Mutating a nanobody against a Bacillota nucleotidyltransferase substrate binding protein like protein

An asparagine on a target helix stood out in the starting model, where both CDR1 and CDR2 of the nanobody converged on it. The target was a nucleotidyltransferase substrate binding protein like protein from Bacillota, possibly one domain of it.

Target sequence: MNNRDFQIISKIFKEIEVVEDLIVGFNLEKFSSDERTKRAVCMTIINIGELTKSLTEDFKDAYNNIPWKSIAGMRDITAHKYQTLKVGDVWVTILNDIPKLKVQLNEILKDVLD

Starting nanobody: EVQLVESGGGQVETGGSLRLSCQASGSTFSEYAMAWFRQRPGKEREFVATINSDGGITTYGSSVKGRFTISRDNAKSTVYLQMNSLKPEDTAVYYCYASEFMRRSWGQGTQVTVSS

The predicted pose of the binder on its target:
Amino acid sequence: MNNRDFQIISKIFKEIEVVEDLIVGFNLEKFSSDERTKRAVCMTIINIGELTKSLTEDFKDAYNNIPWKSIAGMRDITAHKYQTLKVGDVWVTILNDIPKLKVQLNEILKDVLD
Amino acid sequence: EVQLVESGGGQVETGGSLRLSCQASGSTFSEYAMAWFRQRPGKEREFVATINSDGGITTYGSSVKGRFTISRDNAKSTVYLQMNSLKPEDTAVYYCYASEFMRRSWGQGTQVTVSS
């Protein structure tokens, strides 16, 4: 893995940790009504998608069990369609997809350091 | 792409139970987070429950927590919603939902009607 891809993965991992911190103690009803937190989470999701777009094709091919295209697509869905963005879609993603990605990225980072 | 077909809707009296099923086809079901949403008369579609891809984590909307249970059987490519202690306000079209990082697929919906 080249150093640039390693730095990108490390930044994505940190953005995931930001999402986790932002939603501590939240349920959907609280999340739906909290504009400050929704915007912060959406910005963090945009950052994850942007960072993913910068990964090399060789890296994405090596870890093709991760849906890099879908992860990158979160940036476009969130940034371009914020006014029509459904809070339920964000909620499902941060509860289910983001934790799965965190585990996968941790395994990549662990393999590189070994 | 995944296609989703709901079943198990119908009419039931207050306090009754129903079990909804959602059969997935097309894509690798085990890779998707699954959810149920519902649309009550005159309301926007709302979140009901979600389950992660391996079934280890479930989350519920506050209005259904303790009464509804989401589960999945990845071998059968099926997600379930067990609805107990039904109330008239649970009357809605229930939609199955599959998600992969905000890329989404919806089922056609199944009607649940809870009578007084």
């Amino acid at each position: 893995m080249n150093n640039r891809d390693f730095q990108i993965i490390s930044k994505i991992f940190k953005e995931i940790e930001v999402v986790e911190d932002l939603i501590v103690g939240f349920n959907l009803e609280k999340f739906s009504s909290d504009e400050r937190t929704k915007r912060a989470v959406c910005m963090t999701i945009i950052n994850i998608g942007e960072l993913t777009k910068s990964l090399t094709e060789d890296f994405k091919d090596a870890y093709n069990n991760i849906p890099w295209k879908s992860i990158a697509g979160m940036r476009d869905i969130t940034a371009h369609k914020y006014q029509t963005l459904k809070v339920g879609d964000v909620w499902v993603t941060i509860l289910n997809d983001i934790p799965k990605l965190k585990v996968q990225l941790n395994e990549i980072l662990k393999d590189v350091l070994d | 792409e995944v296609q989703l077909v709901e079943s198990g809707g119908g009419q039931v009296e207050t306090g009754g139970s129903l079990r909804l099923s959602c059969q997935a086809s097309g894509s690798t079901f085990s890779e998707y987070a699954m959810a149920w949403f519902r649309q009550r008369p005159g309301k926007e579609r709302e979140f009901v429950a979600t389950i992660n891809s391996d079934g280890g984590i479930t989350t519920y909307g506050s209005s259904v927590k303790g009464r509804f249970t989401i589960s999945r059987d990845n071998a059968k490519s099926t997600v379930y919603l067990q609805m107990n202690s039904l109330k008239p306000e649970d009357t809605a079209v229930y939609y199955c939902y599959a998600s992969e990082f905000m890329r989404r697929s919806w089922g056609q919906g199944t009607q649940v009607t809870v009578s007084s």

Residues were numbered sequentially along each chain, without an antibody numbering scheme. The asparagine was target N96. Nearby, the binder's CDR3 lay against a largely helical surface that included target S70, M74, T93 and D97, while its framework reached target L28, E29 and G88.

All structures and changes in binding came from computation, not from experiment. Each design was made by mutating the best binder so far, called the parent sequence, and was compared with it.

Design 1. S was changed to G at position 99 in CDR3, where the serine grazed target V92, T93 and D97. Predicted affinity fell. Glycine kept only a faint contact with target D97. Elsewhere, binder M102 gained packing on target V90, and binder S62 lost a hydrogen bond to target E29. Glycine may have left the loop too flexible.

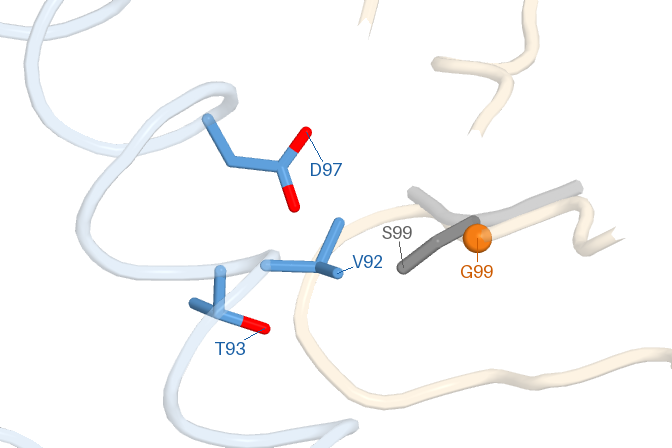
S to G at position 99 beside target V92, T93 and D97, with the old side chain gray, the new one orange and target residues blue. Dashes in these pictures mark polar contacts in a single prediction; the text goes by what most predictions agree on, which may be fewer bonds.

Design 2. The mutation was M to L at position 102 in CDR3. Methionine packed against target I45, M74, I77 and T93, with a backbone hydrogen bond to T93. The change was predicted to stabilize the complex greatly, and this design became the parent sequence. Leucine gave up target I45, kept the rest and added L85 and D89, while binder R103 lost its packing on target S70. A branched, less flexible side chain probably fitted this mostly hydrophobic pocket better.

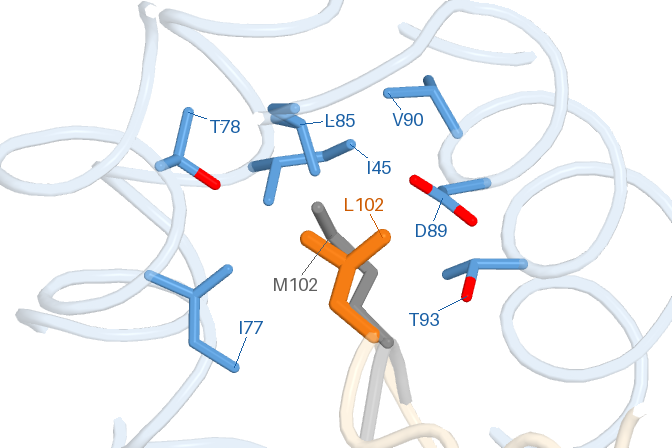
M to L at position 102, with target I45, I77, L85, D89 and T93.

Design 3. I to D at position 57 in CDR2 was paired with S to V at position 99. The isoleucine had no steady target contact, and the serine lightly touched target V92, T93 and D97. The design was far inferior by the score. No reliable pose emerged. Valine might have crowded the loop, but the aspartate could also have been responsible.

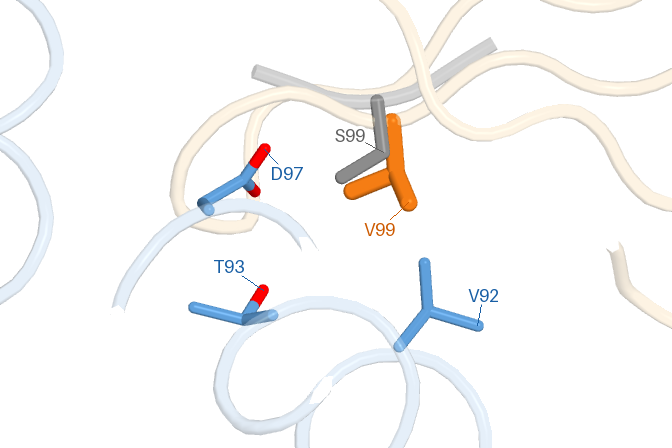
S to V at position 99, near target V92, T93 and D97.

Design 4. CDR2 received T to R at position 50 and T to L at position 59. These threonines had hydrogen-bonded to target N96 and packed on target L95, respectively. Predicted affinity fell steeply. The binder could not be placed with confidence. Both replacements were larger and may have lacked room against the helix.

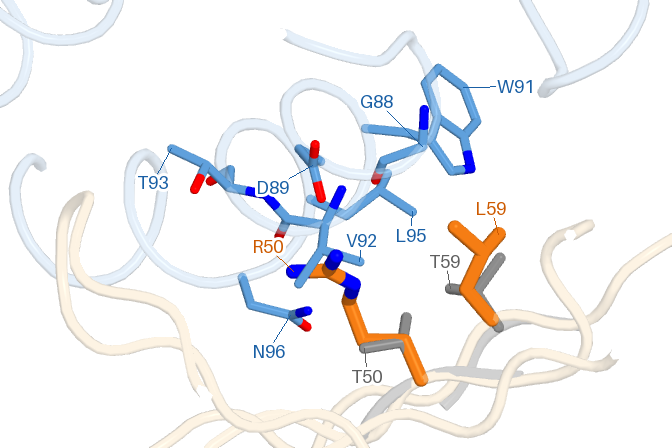
T to R at position 50 and T to L at position 59, laid onto the parent's pose near target V92, L95 and N96.

Design 5. T to Y at position 50 came with I to S at position 51. The threonine hydrogen-bonded to target N96, which the isoleucine only brushed. The pair was predicted to destabilize the complex severely. The pose was again uncertain. Tyrosine might have been too bulky, and losing isoleucine might have weakened the nanobody's own core.

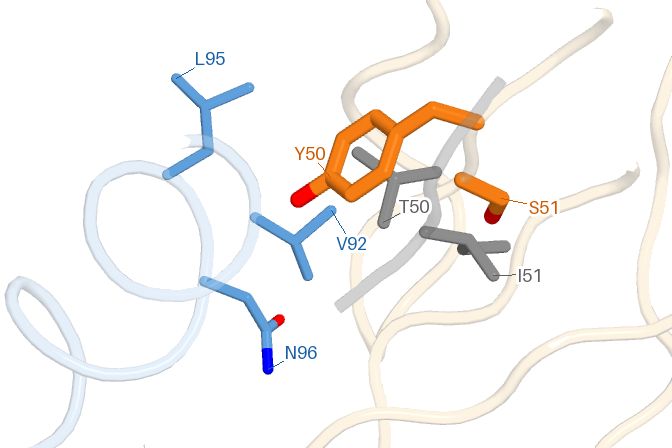
T to Y at position 50 and I to S at position 51, with target V92, L95 and N96.

Design 6. E was changed to R at position 100 in CDR3. Glutamate packed on target P67 and S70 and hydrogen-bonded to S70. The result was inferior by the score. Arginine retained only the P67 contact, suggesting that the carboxylate had been a useful partner for the serine hydroxyl.

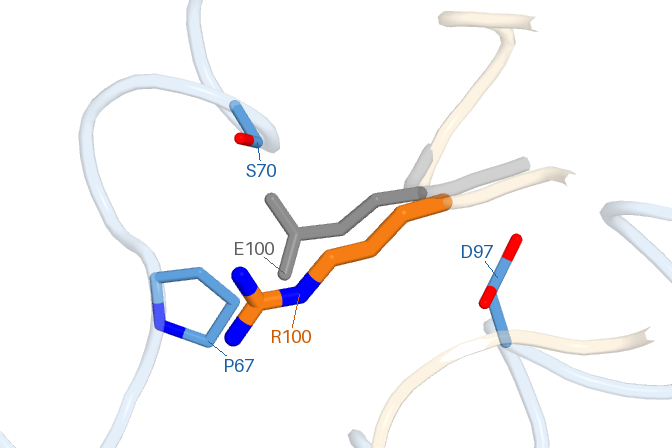
E to R at position 100, with target P67, S70 and D97.

Design 7. The mutation was F to G at position 101 in CDR3. The ring rested among target P67, S70, I71, M74, D97 and L101, and the backbone hydrogen-bonded to D97. Predicted affinity fell sharply. No dependable pose remained, probably because removing the ring emptied a hydrophobic pocket and loosened the loop.

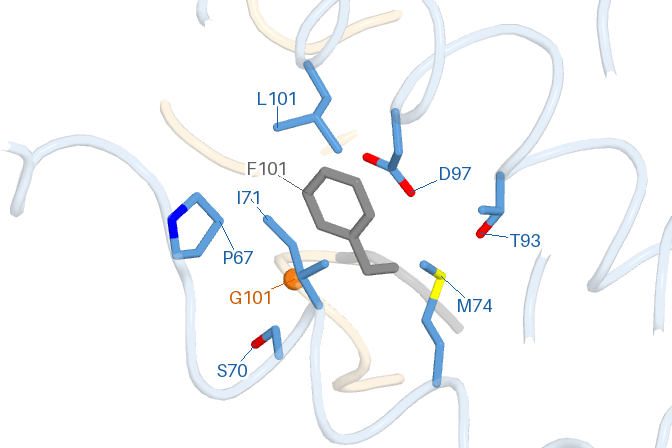
F to G at position 101, laid onto the parent's pose among target P67, I71, M74, D97 and L101.

Design 8. S to T at position 53 was combined with G to D at position 56, both in CDR2. The serine skimmed target K100, and the glycine had no lasting target contact. This design was superior by the score and became the parent sequence. Threonine packed on target K100, aspartate found no steady partner, and binder R103 gained a hydrogen bond to target S70. The added methyl group or a more settled loop could have helped, but neither mutation was tested alone.

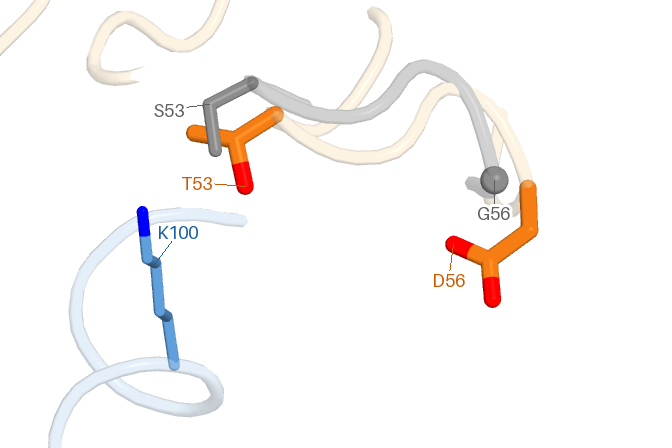
S to T at position 53 and G to D at position 56, with target K100.

Design 9. R was changed to S at position 104 in CDR3, where arginine packed on target D89 and formed a salt bridge with it. The mutation was predicted to destabilize the complex strongly. Serine hardly reached D89. Hydrogen bonds from binder S99 to target T93 and from binder R103 to target S70 also disappeared, so the salt bridge may have held the whole loop in position.

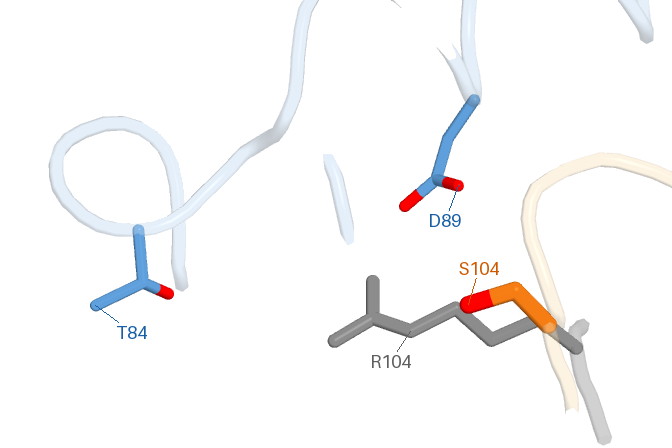
R to S at position 104, near target T84 and D89.

Design 10. The mutations were E to K at position 31 in CDR1 and T to A at position 59 in CDR2. The glutamate had no steady target contact, while the threonine packed on target L95. Predicted affinity rose, and both were carried into the parent sequence. Lysine made no stable contact, and alanine only grazed target L95. The contacts did not explain the gain, which could have come from either mutation.

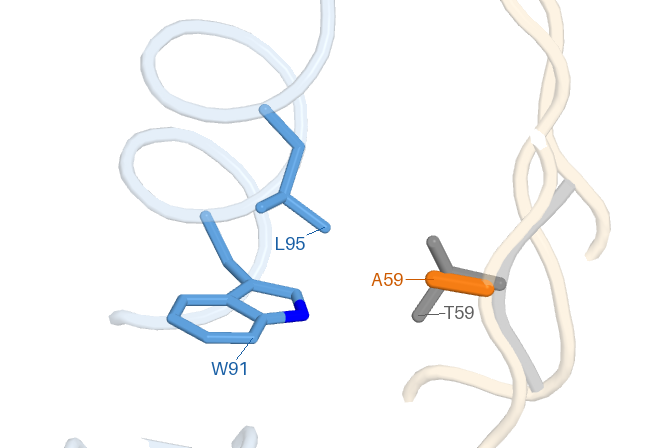
T to A at position 59, beside target W91 and L95.

Design 11. T to S at position 53 was paired with F to W at position 101. In this parent the threonine hydrogen-bonded to target K100, and the phenylalanine occupied its pocket between target P67, I71, M74 and L101. The design was markedly inferior by the score. Serine kept the hydrogen bond. Tryptophan lost target P67 and reached T93 and I98, binder R103 gained packing on target I77, and binder S99 lost a hydrogen bond to target D97. The larger ring may have displaced the loop.

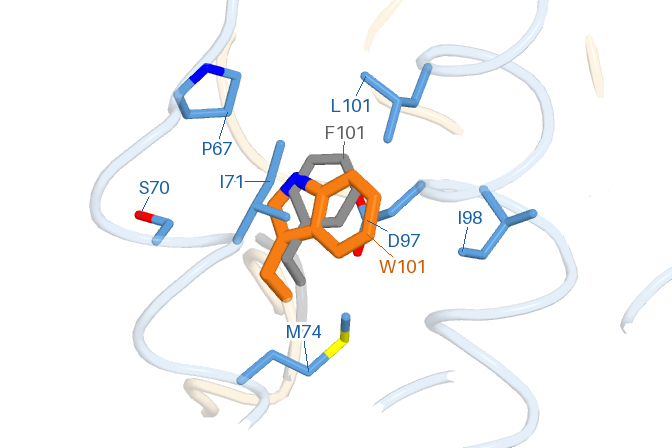
F to W at position 101, with target P67, I71, M74, I98 and L101.

Design 12. F to W at position 101 was made alone, replacing the same pocket-bound phenylalanine. Predicted affinity fell, though less than in design 11. Tryptophan again traded target P67 for T93 and I98, and binder S99 again lost its bond to target D97. A wider reach apparently did not mean a better fit. The comparison also suggested that serine at position 53 had added to the earlier loss, for reasons the contacts left unclear.

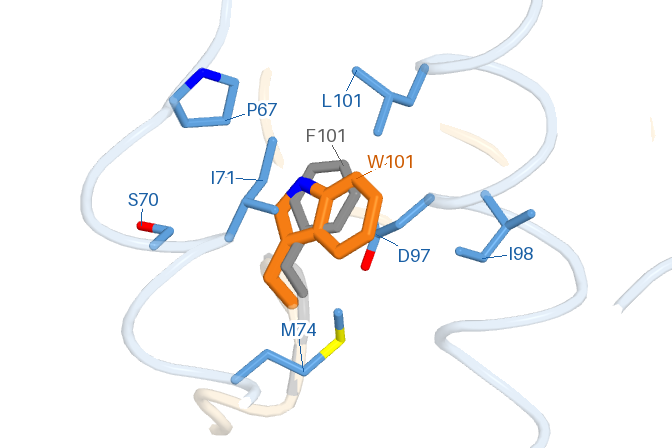
F to W at position 101, among target S70, M74, D97 and I98.

Design 13. T to A at position 53 came with I to R at position 57. The threonine hydrogen-bonded to target K100, and the isoleucine now brushed target N96. Predicted affinity was essentially unchanged, and the parent sequence was kept. Alanine barely met K100, and arginine had no steady contact. The hydrogen bond seemed dispensable, unless arginine offset its loss.

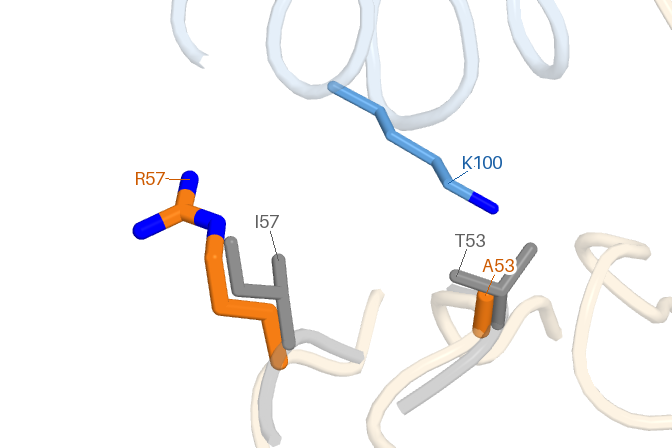
T to A at position 53 and I to R at position 57, with target K100.

Design 14. T to S at position 50 was combined with Y to H at position 97 in CDR3. The threonine hydrogen-bonded to target N96, while the tyrosine packed on target D89 and V92 and hydrogen-bonded to D89. Together they were predicted to destabilize the complex substantially. Serine only skimmed target L95 and N96. Histidine kept the hydrogen bond but lost the packing, and binder S99 lost its bond to target D97. Either smaller side chain could have left the interface underfilled.

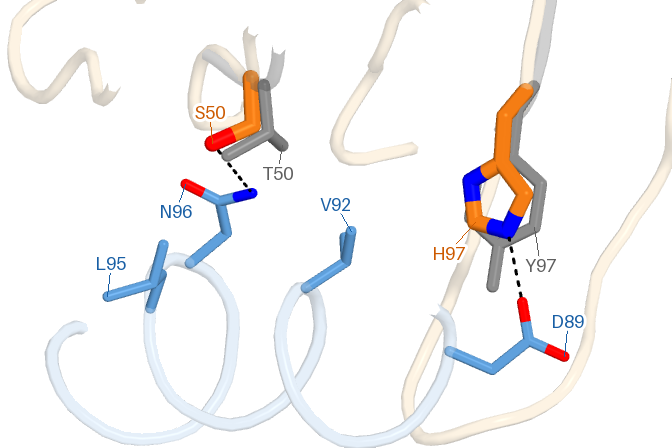
Y to H at position 97 and T to S at position 50, with target D89, V92, L95 and N96.

Design 15. The mutations were A to I at position 33 in CDR1 and S to V at position 99. The alanine packed on target N96, and the serine hydrogen-bonded to target D97. The design proved far inferior by the score. Its binding mode was unresolved. Either branched side chain might have caused crowding, and valine lacked serine's hydroxyl.

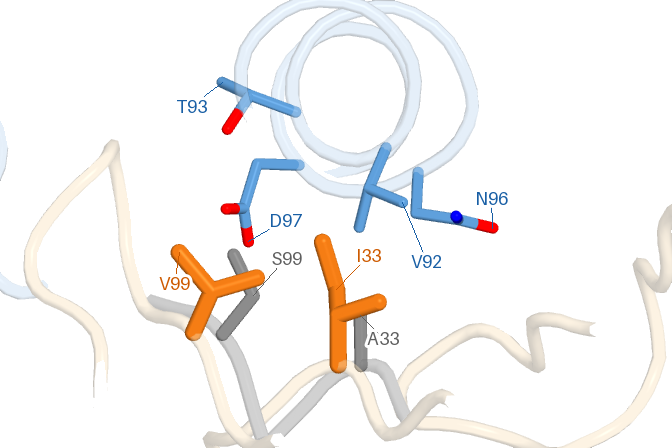
A to I at position 33 and S to V at position 99, near target V92, T93, N96 and D97.

Design 16. S was changed to R at position 99, again replacing the residue bonded to target D97. Predicted affinity fell heavily. No credible pose was found, despite the nearby acidic residues. Taken with the glycine and valine designs, this suggested a tight space suited to a small polar side chain.

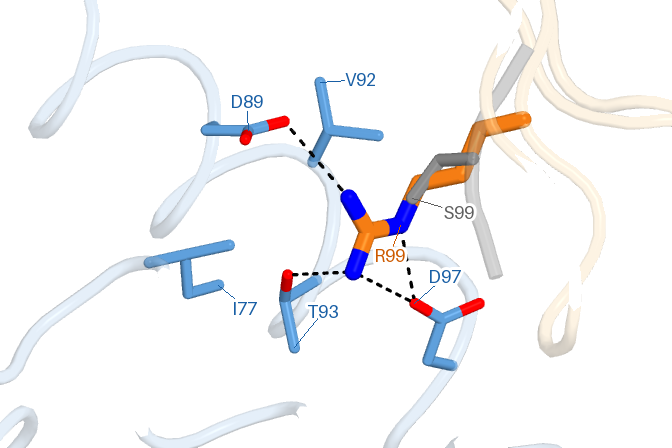
S to R at position 99, with target D89, V92, T93 and D97.

Design 17. The mutation was N to Q at position 52 in CDR2. The asparagine packed on target N96 and made a backbone hydrogen bond with it. The change was predicted to destabilize the complex. Glutamine kept both interactions and added a hydrogen bond to the backbone of target N96. These contacts did not account for the loss, though the longer side chain may have been costlier to hold in place.

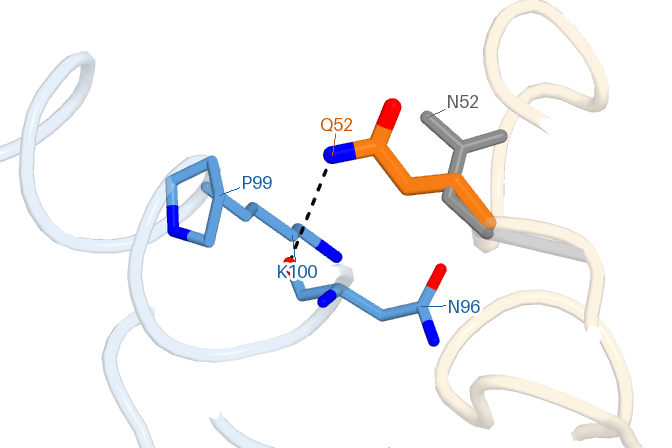
N to Q at position 52, with target N96, P99 and K100.

Design 10 was the best overall. It was far superior to the start by the score, and its modelled interface was confident. It carried E to K at position 31, S to T at position 53, G to D at position 56, T to A at position 59 and M to L at position 102.

Final nanobody: EVQLVESGGGQVETGGSLRLSCQASGSTFSKYAMAWFRQRPGKEREFVATINTDGDITAYGSSVKGRFTISRDNAKSTVYLQMNSLKPEDTAVYYCYASEFLRRSWGQGTQVTVSS

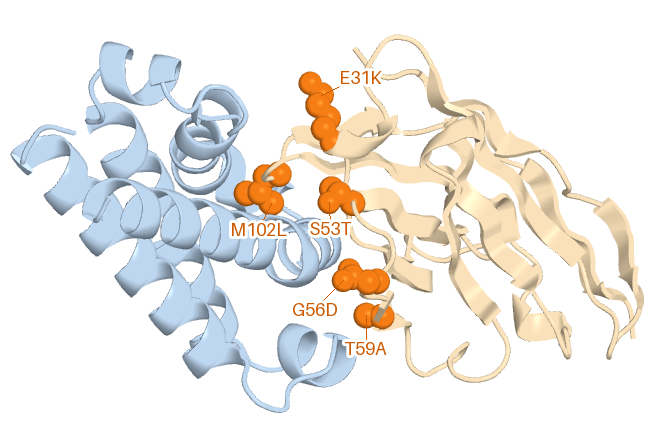
The final complex, with the target pale blue, the binder pale orange and side chains that differ from the start as orange spheres.

For this target, the predictions favored a closely fitted CDR3. Binder F101 suited the pocket around target I71, M74 and L101 better than glycine or tryptophan, and binder L102 suited the one around target I77 and L85 better than methionine. Polar partners flanked them: binder R104 paired with target D89, binder E100 with target S70, and binder S99 with target D97. Binder Y97 added aromatic packing on target D89 and V92, and the untested framework residues F37 and F47 covered the patch around target V92.

Around target N96, the predictions favored keeping the compact binder residues A33, T50 and N52, although positions 33 and 50 were changed only in pairs. They argued against adding bulk there or at position 99, removing the arginine at position 104, or reversing the charge at position 100.